Single and paired edits to a nanobody against a YaeQ family protein

The starting design is a nanobody (VHH) with this sequence: QVQLQESGGGLVQPGGSLRLSCAASGSFKFGSDVGWYRQVPGKERELVATISGNGKPRFADSARGRFTISRGNAKNTVYLQMNNLKPEDTAVYYCWSENPRVIYEDTWGQGTQVTVSS

Its target is a YaeQ family protein from Mycobacteriaceae: MKHADPQVLTIPPLTVARHPSETDERMVVRLLAFGLRAHRLSDVDGELAFGAGLSTPGVPDLRLADYTGRTLEWISVGQPDERAVGKAASQADQVLLFPFAAGVATWWRTVGPKVAGLPNLSVLQIPHAAVQQLAQAVDRRVSAQVMVMEGQVTMTVGGVDVSFTPDPLE

The predicted pose of the binder on its target:
């Protein structure tokens, strides 16, 4: 396991194409989440896959599963309510949330106390300014790279590099 | 400064048992996924067992049925009970946890030697 090496993922253009109602911001954060979690495949015989639909209730945006079909990571981008979070936590070994919208603070103040007892939940805010910058560079067929070095994330989309540090919410 | 401290390693005969312990020290708290890896010199570290925040264990094929893993959340401790040990289990065993402040960055202990030899 190589802790010091940068993790770089080139995300293939689209079978993950934007859903008809999906904003560029949400698509960027889905790609980012893939890049941040793909390193788990070095330790897991399984698959990290995008979910089938943008707004399908009870379906993760990304799922890390082993080849027996056990959900190791349930990944959601955005700001789900406490019922959605609770369902995810009951069905997966880990739940990872990547909130990114301008209203994250208000959302977390409402939802956070209701999910604080879930021992398998991690919430990592992506700074909204970074998402806005990346979304401006996105097109219909996105090739992206995600590099992590010493806790700083650099995402490259359309030749544009944006660096930021995700913020854990507790 | 984050530290994980292993204990319980040693020399044991084939068929014997050992219990490894890992304690978090200082202000470190285990992340939602914790466990044990092992390494034989000249080879890469390999998974032995992990346990989720919900207490769901996962085992490498070589460990399944012989090892158990548990988590003492109140004491910030994780345990690996190893039964029916074989010479192939000889390795340095490392405690591992996700860094709770940076989820893609791992924290490792210093390692404890397990030697299974007649």
């Amino acid at each position: 396991m190589k802790h010091a090496d940068p993790q770089v993922l080139t995300i293939p253009p689209l079978t993950v194409a934007r859903h008809p109602s999906e904003t560029d911001e949400r698509m960027v954060v889905r790609l980012l989440a893939f890049g941040l979690r793909a390193h788990r495949l070095s330790d897991v015989d399984g698959e990290l896959a995008f979910g089938a639909g943008l707004s399908t209730p009870g379906v993760p945006d990304l799922r890390l599963a082993d080849y027996t079909g056990r959900t190791l990571e349930w990944i959601s981008v955005g700001q789900p309510d406490e019922r959605a979070v609770g369902k995810a936590a009951s069905q997966a070994d880990q739940v990872l949330l990547f909130p990114f919208a301008a209203g994250v603070a208000t959302w977390w103040r409402t939802v956070g106390p209701k999910v604080a007892g879930l021992p398998n939940l991690s919430v990592l805010q992506i700074p909204h300014a970074a998402v806005q910058q990346l979304a401006q560079a996105v097109d219909r067929r996105v090739s992206a790279q995600v590099m992590v070095m010493e806790g700083q994330v650099t995402m490259t989309v359309g030749g544009v590099d944006v660096s930021f540090t995700p913020d854990p919410l507790e | 400064q984050v530290q994980l401290q292993e204990s319980g390693g040693g020399l044991v005969q084939p068929g014997g048992s050992l219990r490894l312990s890992c304690a978090a020290s200082g202000s470190f708290k285990f992340g939602s996924d914790v466990g044990w890896y092992r390494q034989v010199p000249g080879k890469e570290r390999e998974l032995v067992a992990t346990i989720s925040g919900n207490g769901k264990p996962r085992f490498a094929d070589s460990a399944r049925g012989r090892f158990t893993i548990s988590r003492g959340n109140a004491k910030n401790t994780v345990y690996l009970q190893m039964n029916n040990l074989k010479p192939e289990d000889t390795a340095v065993y490392y405690c591992w946890s996700e860094n709770p402040r940076v989820i893609y960055e791992d924290t490792w202990g210093q390692g404890t030697q397990v030697t299974v030899s007649s």

Residues are numbered sequentially along each chain, not by an antibody scheme. All structures, and every verdict on whether binding rises, falls or holds, come from computation rather than measurement.

In the starting pose, CDR3 sets I103 against target L96, F98 and L124, and Y104 against target L36, V148 and V153. Binder D33 and E98 form salt bridges with target R40 and R37, respectively. CDR2 lies along target R70, L72, D93 and N120, while framework Y37 and W108 reach the target's N-terminus. Each trial edits the template, meaning the best design so far, and is compared with it.

Trial 1. V34->M, in CDR1, is predicted to diminish binding sharply. V34 has no steady contact with the target, and the methionine variant cannot be placed with confidence. The contacts do not explain the loss, though a longer side chain may disturb the nanobody's own packing beneath its loops.

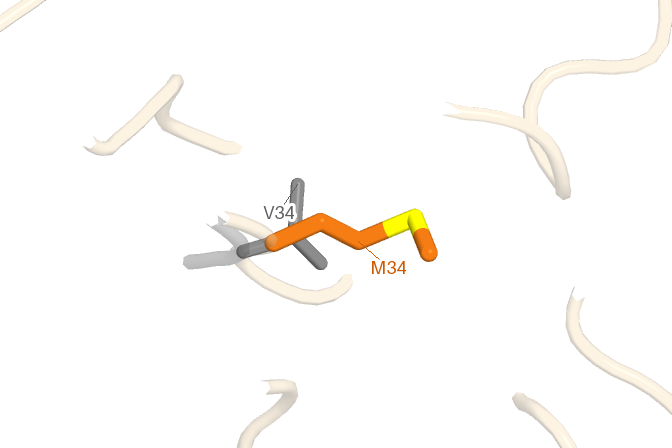
V34->M laid onto the earlier pose, with the old side chain gray and the new one orange; target residues, blue in close-ups, are too distant to be drawn here. Throughout, dashed lines are the polar contacts of just the one model drawn; the text follows the consensus of the predictions, so the two can differ.

Trial 2. With K56->P in CDR2, the modelled interaction gets much weaker. The lysine rests against target D93, whereas the variant has no reliable pose. Proline removes a positive charge beside an acid and restricts the backbone, and either effect could be responsible.

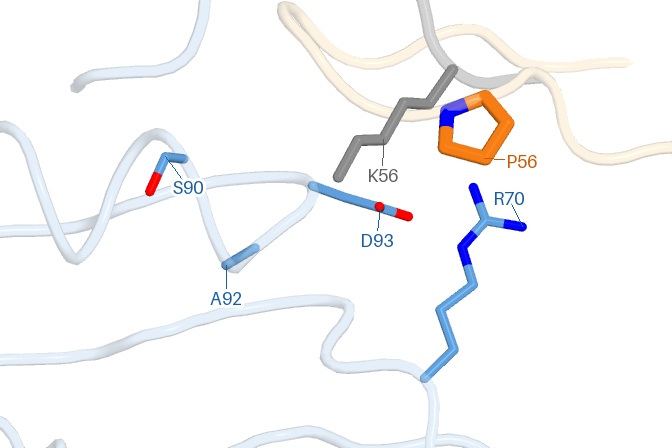
K56->P with target R70, S90, A92 and D93.

Trial 3. The CDR2 pair N54->H/P57->N is predicted to destabilize the complex severely. In the template, N54 hydrogen-bonds to the backbone of target A89 and touches target N120, while the P57 backbone bonds to target R70. The variant's placement is uncertain. Histidine may fit poorly, or the loop may loosen without proline, but the two edits cannot be separated.

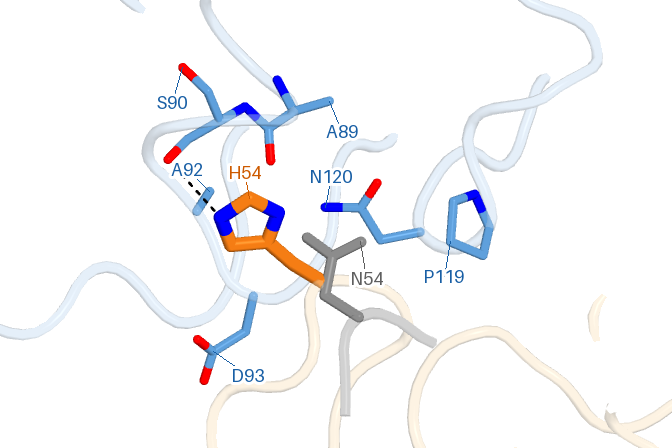
N54->H with target A89, A92, D93 and N120.

Trial 4. R58->E, also in CDR2, is expected to give a far weaker binder. R58 lies against target L72 and close to target R40, so reversing its charge might seem to relieve a repulsion. Yet no dependable pose emerges. Arginine's long side chain may matter for packing, and target D43 in the same region may disfavor an acid.

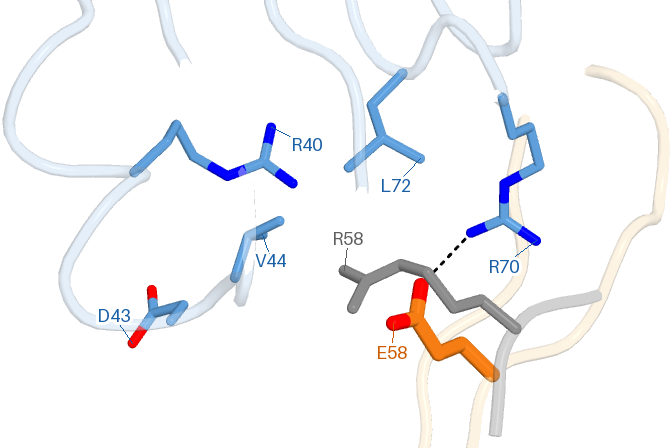
R58->E with target R40, D43, R70 and L72.

Trial 5. I103->P/Y104->E, in CDR3, is predicted to diminish binding greatly. The original pair covers the target's hydrophobic patch, with hydrogen bonds from the I103 backbone to target R37 and from Y104 to the backbone of target G151. The variant finds no convincing position. Proline lacks a backbone NH and glutamate is costly to bury, so either could contribute.

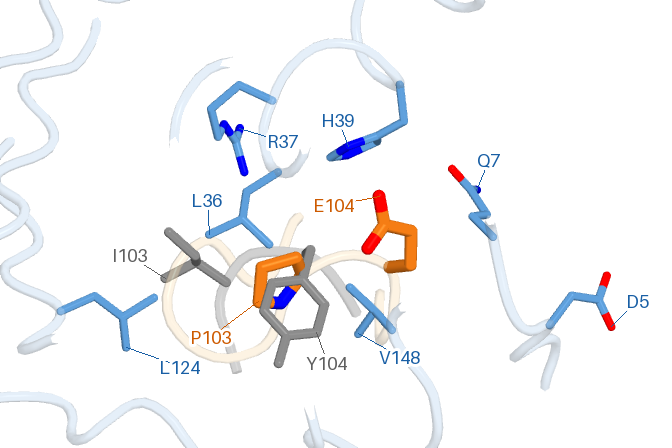
I103->P/Y104->E with target L36, R37, L124 and V148.

Trial 6. N54->F makes the modelled interaction much weaker. Asparagine's bond to the backbone of target A89 is one that phenylalanine's ring cannot make, and the new pose is too uncertain to read. The site probably prefers a small polar side chain, which also fits the histidine-containing variant of trial 3.

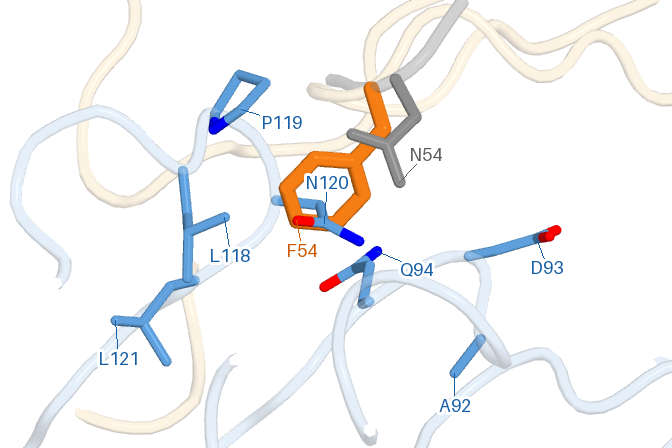
N54->F laid onto the earlier pose, with target A92, D93, P119 and N120.

Trial 7. R58->D is predicted to destabilize the complex greatly. As with glutamate, no trustworthy pose replaces the one in which arginine leans on target L72. Both acids fare badly, suggesting that the nearby positive charge of target R40 is by itself a poor guide to this position.

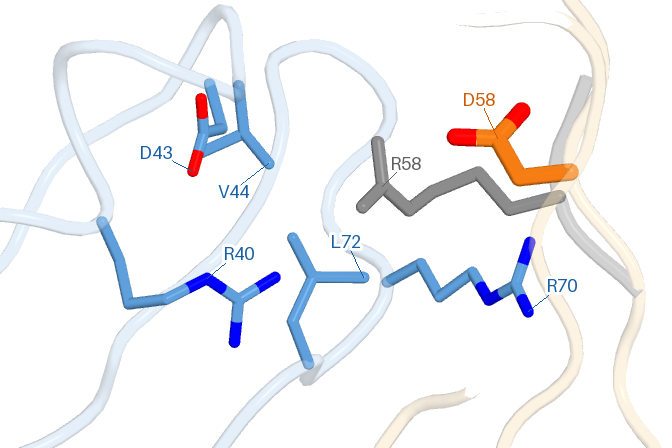
R58->D with target R40, D43, V44 and L72.

Trial 8. The variant S32->D/D106->E is expected to be a much weaker binder. In the template, S32 of CDR1 touches target N120, and D106 of CDR3 only grazes target M1 and H3. Neither new residue can be located reliably. A new charge at the closer contact is a plausible cause, but this trial isolates neither edit.

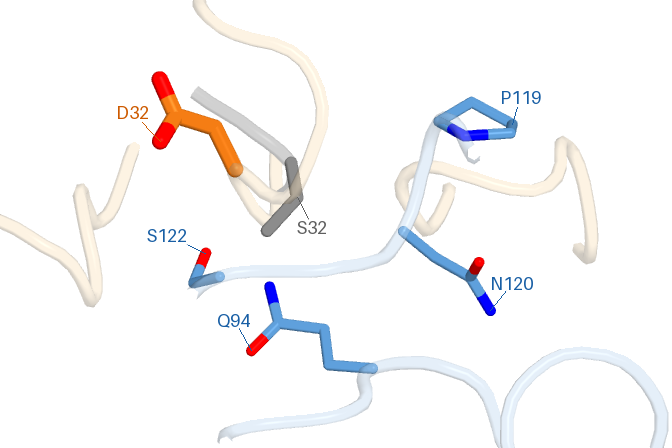
S32->D with target Q94, P119, N120 and S122.

Trial 9. After P57->R, the modelled interaction gets weaker. Arginine keeps the backbone hydrogen bond that proline makes to target R70, so the contacts offer no direct explanation. Proline may help by holding CDR2 in shape, a restraint also removed in trial 3. The starting design remains the template.

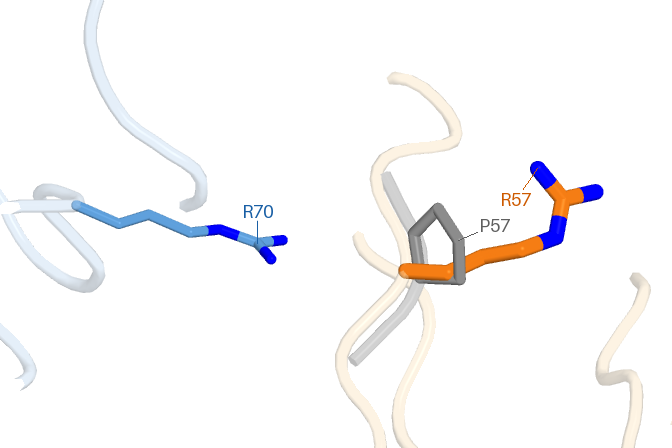
P57->R with target R70.

Trial 10. D106->S is predicted to boost binding. Aspartate brushes target M1 and H3, and serine makes only a glancing contact with target D5, while binder I103 gains packing against target S122. Removing a negative charge near target D5 may let CDR3 settle more comfortably, although such faint contacts make this tentative. The template now carries S106.

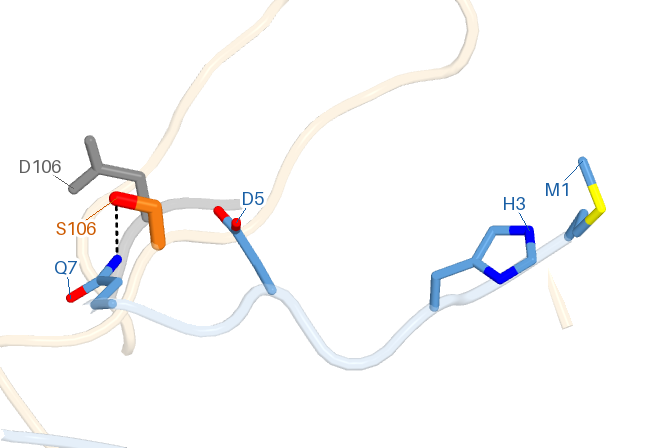
D106->S with target M1, H3, D5 and Q7.

Trial 11. S32->D, this time alone, is predicted to diminish binding steeply. In the current template, serine touches target N120 and hydrogen-bonds to target S122, whereas aspartate leaves the pose unresolved. This edit is therefore enough for a large loss without its partner from trial 8. The uncharged polar surface here probably compensates poorly for stripping water from a carboxylate.

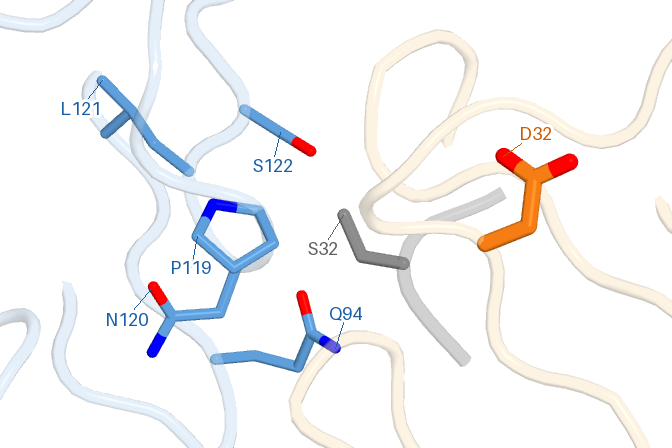
S32->D with target Q94, N120, L121 and S122.

Trial 12. I103->L is expected to yield a far weaker binder. Isoleucine packs against target L96, S122 and L124 and bonds through its backbone to target R37. Leucine meets target L36, F98 and L124 and lacks that bond. Binder Y104 also loses target L124, picks up target H39, and moves its hydrogen bond from the backbone of target G151 to that of G35. Shifting one branch point appears to reseat both residues.

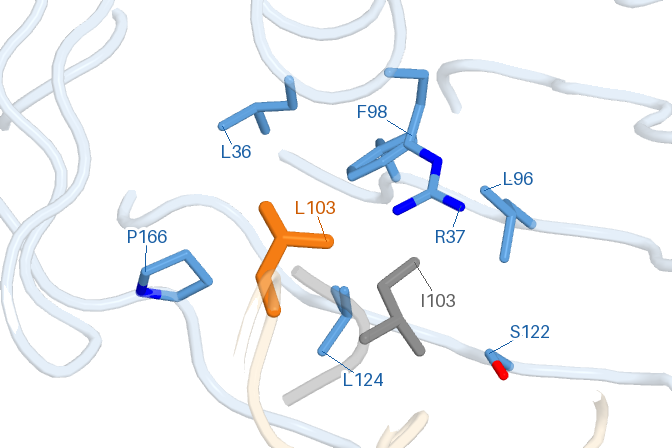
I103->L with target L36, R37, L96, F98 and L124.

Trial 13. S32->T/K56->R is predicted to stabilize the complex. Threonine keeps the contact with target N120, adds target L121, and hydrogen-bonds to target Q94 instead of S122. Arginine still lies against target D93 and now forms a salt bridge with it, despite approaching the positive target R70. Both edits preserve the chemical character of their positions, and either or both may supply the gain. They join S106 in the template.

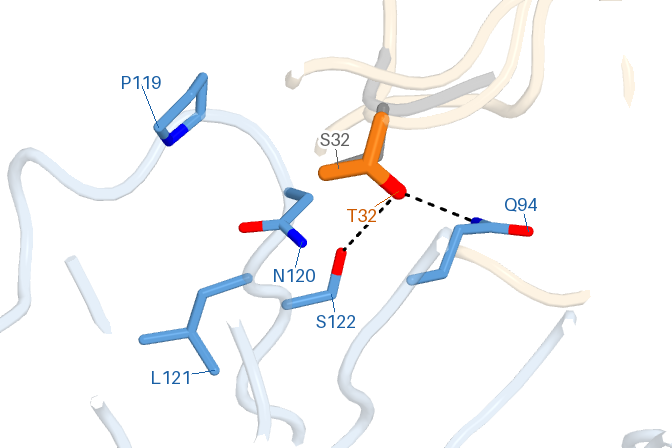
S32->T with target Q94, N120, L121 and S122.

Trial 14. With E105->P in CDR3, the modelled interaction gets far weaker. E105 hydrogen-bonds to the backbone of target G151, while proline sits against target H39 in a shifted pose. Also lost are the salt bridge from binder E98 to target R40, the I103 backbone bond to target R37, and Y104's packing on target L36. Proline probably forces a loop shape that cannot hold these contacts together.

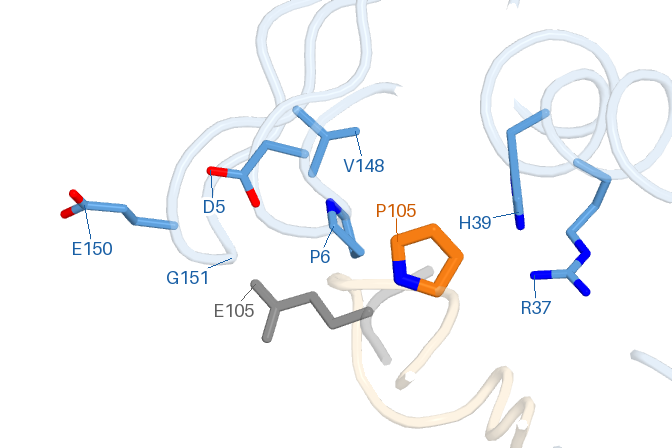
E105->P with target R37, H39, E150 and G151.

Trial 15. Y104->R is predicted to destabilize the complex severely. Tyrosine nestles among target L36, L124, V148, V153 and P166 and bonds to the backbone of target G151. Arginine keeps target V148 but hydrogen-bonds to target H39 and the G35 backbone. The nanobody shifts, and although I103 gains target P166, binder T32, D33 and Y37 lose packing on target N120, Q94 and D43, respectively. New polar bonds apparently cannot replace an aromatic ring on this nonpolar surface.

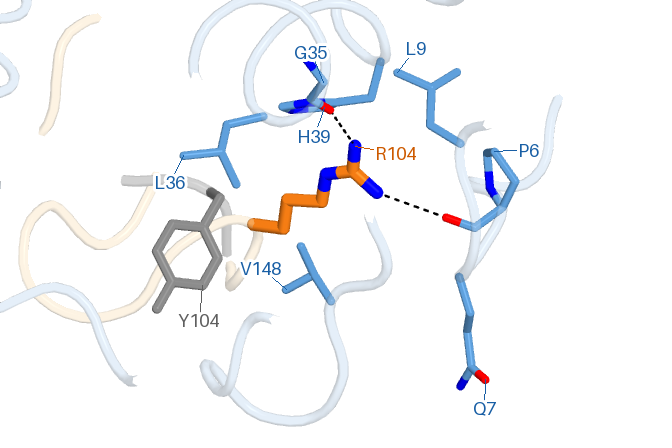
Y104->R with target G35, L36, H39 and V148.

Trial 16. I103->L, repeated on the template carrying T32 and R56, is predicted to diminish binding, though by less than in trial 12. Leucine keeps target L124 but trades target L96, F98 and S122 for L36, V148 and P166, and the backbone bond to target R37 disappears again. Binder Y104 loses target L124 and V153, and binder D33 loses target Q94. The two trials suggest that shape matters here as well as hydrophobicity.

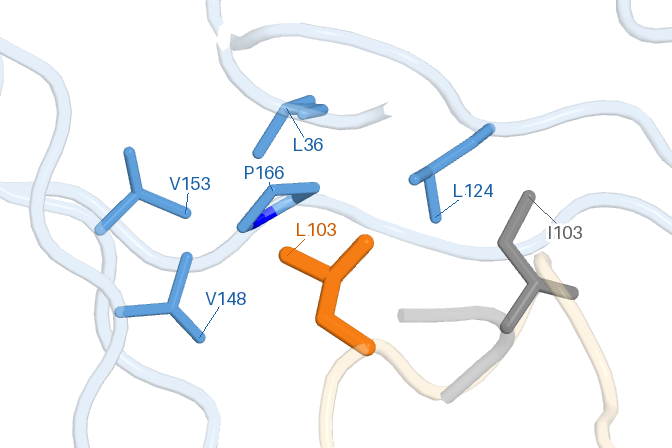
I103->L, with the old binder laid onto the new pose, beside target L36, L124, V148, V153 and P166.

Trial 17. The Y104->G variant is expected to be a much weaker binder. In place of tyrosine's broad packing, glycine only skims target Q7 and V148. The pose moves, breaking the hydrogen bonds from binder E98 to target Q94 and from the I103 backbone to target R37. Together with the charged replacements, this suggests that the ring anchors the surrounding loop.

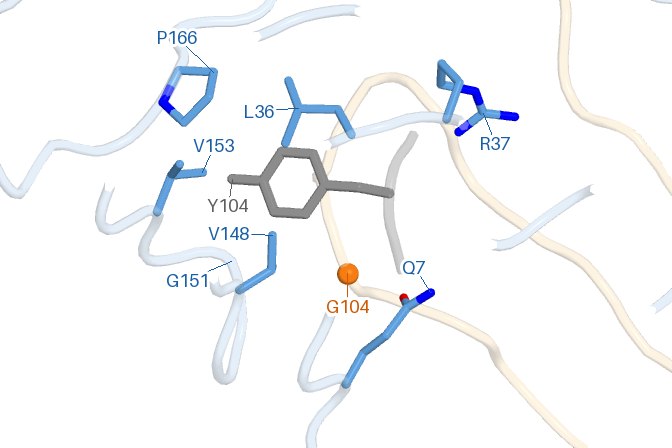
Y104->G with target Q7, L36, V148, G151 and V153.

The best design overall is the template from trial 13, which carries S32->T/K56->R/D106->S: QVQLQESGGGLVQPGGSLRLSCAASGSFKFGTDVGWYRQVPGKERELVATISGNGRPRFADSARGRFTISRGNAKNTVYLQMNNLKPEDTAVYYCWSENPRVIYESTWGQGTQVTVSS

It is expected to be a far stronger binder than the starting design, although its interface is predicted with only moderate confidence.

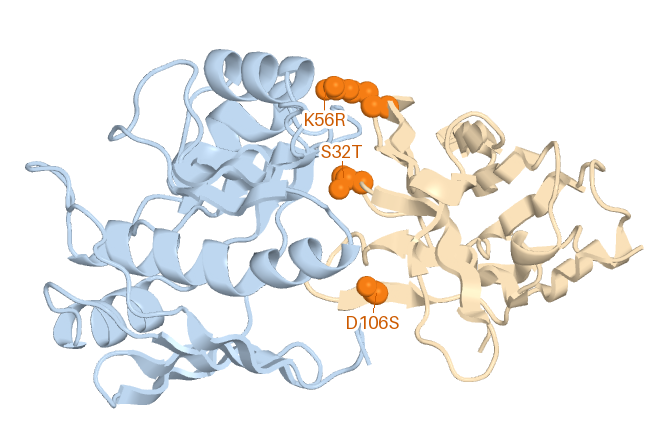
The whole final complex, with the target pale blue, the binder pale orange, and the edited side chains T32, R56 and S106 as orange spheres.

For this target, the predictions favor a hydrophobic CDR3 anchor surrounded by polar contacts. The anchor is a beta-branched isoleucine at binder position 103, facing target L96, F98 and L124 with its backbone bonded to target R37, and a tyrosine at 104 spread over target L36, V148 and V153. Around it, binder acids D33 and E98 pair with target R40, and E98 also with R37. Binder R101 pairs with target E170, and Y37 bonds to target D43. These last four binder positions are untested by edits.

Elsewhere on the binder, the models favor small, neutral polar residues at 32, 54 and 106, a positive side chain at 56 facing target D93, proline at 57, arginine at 58 and the original glutamate at 105. They disfavor acids at 32 and 58, methionine at 34, a bulky ring at 54, new prolines at 56 and 105, leucine at 103, and a charged residue or glycine at 104.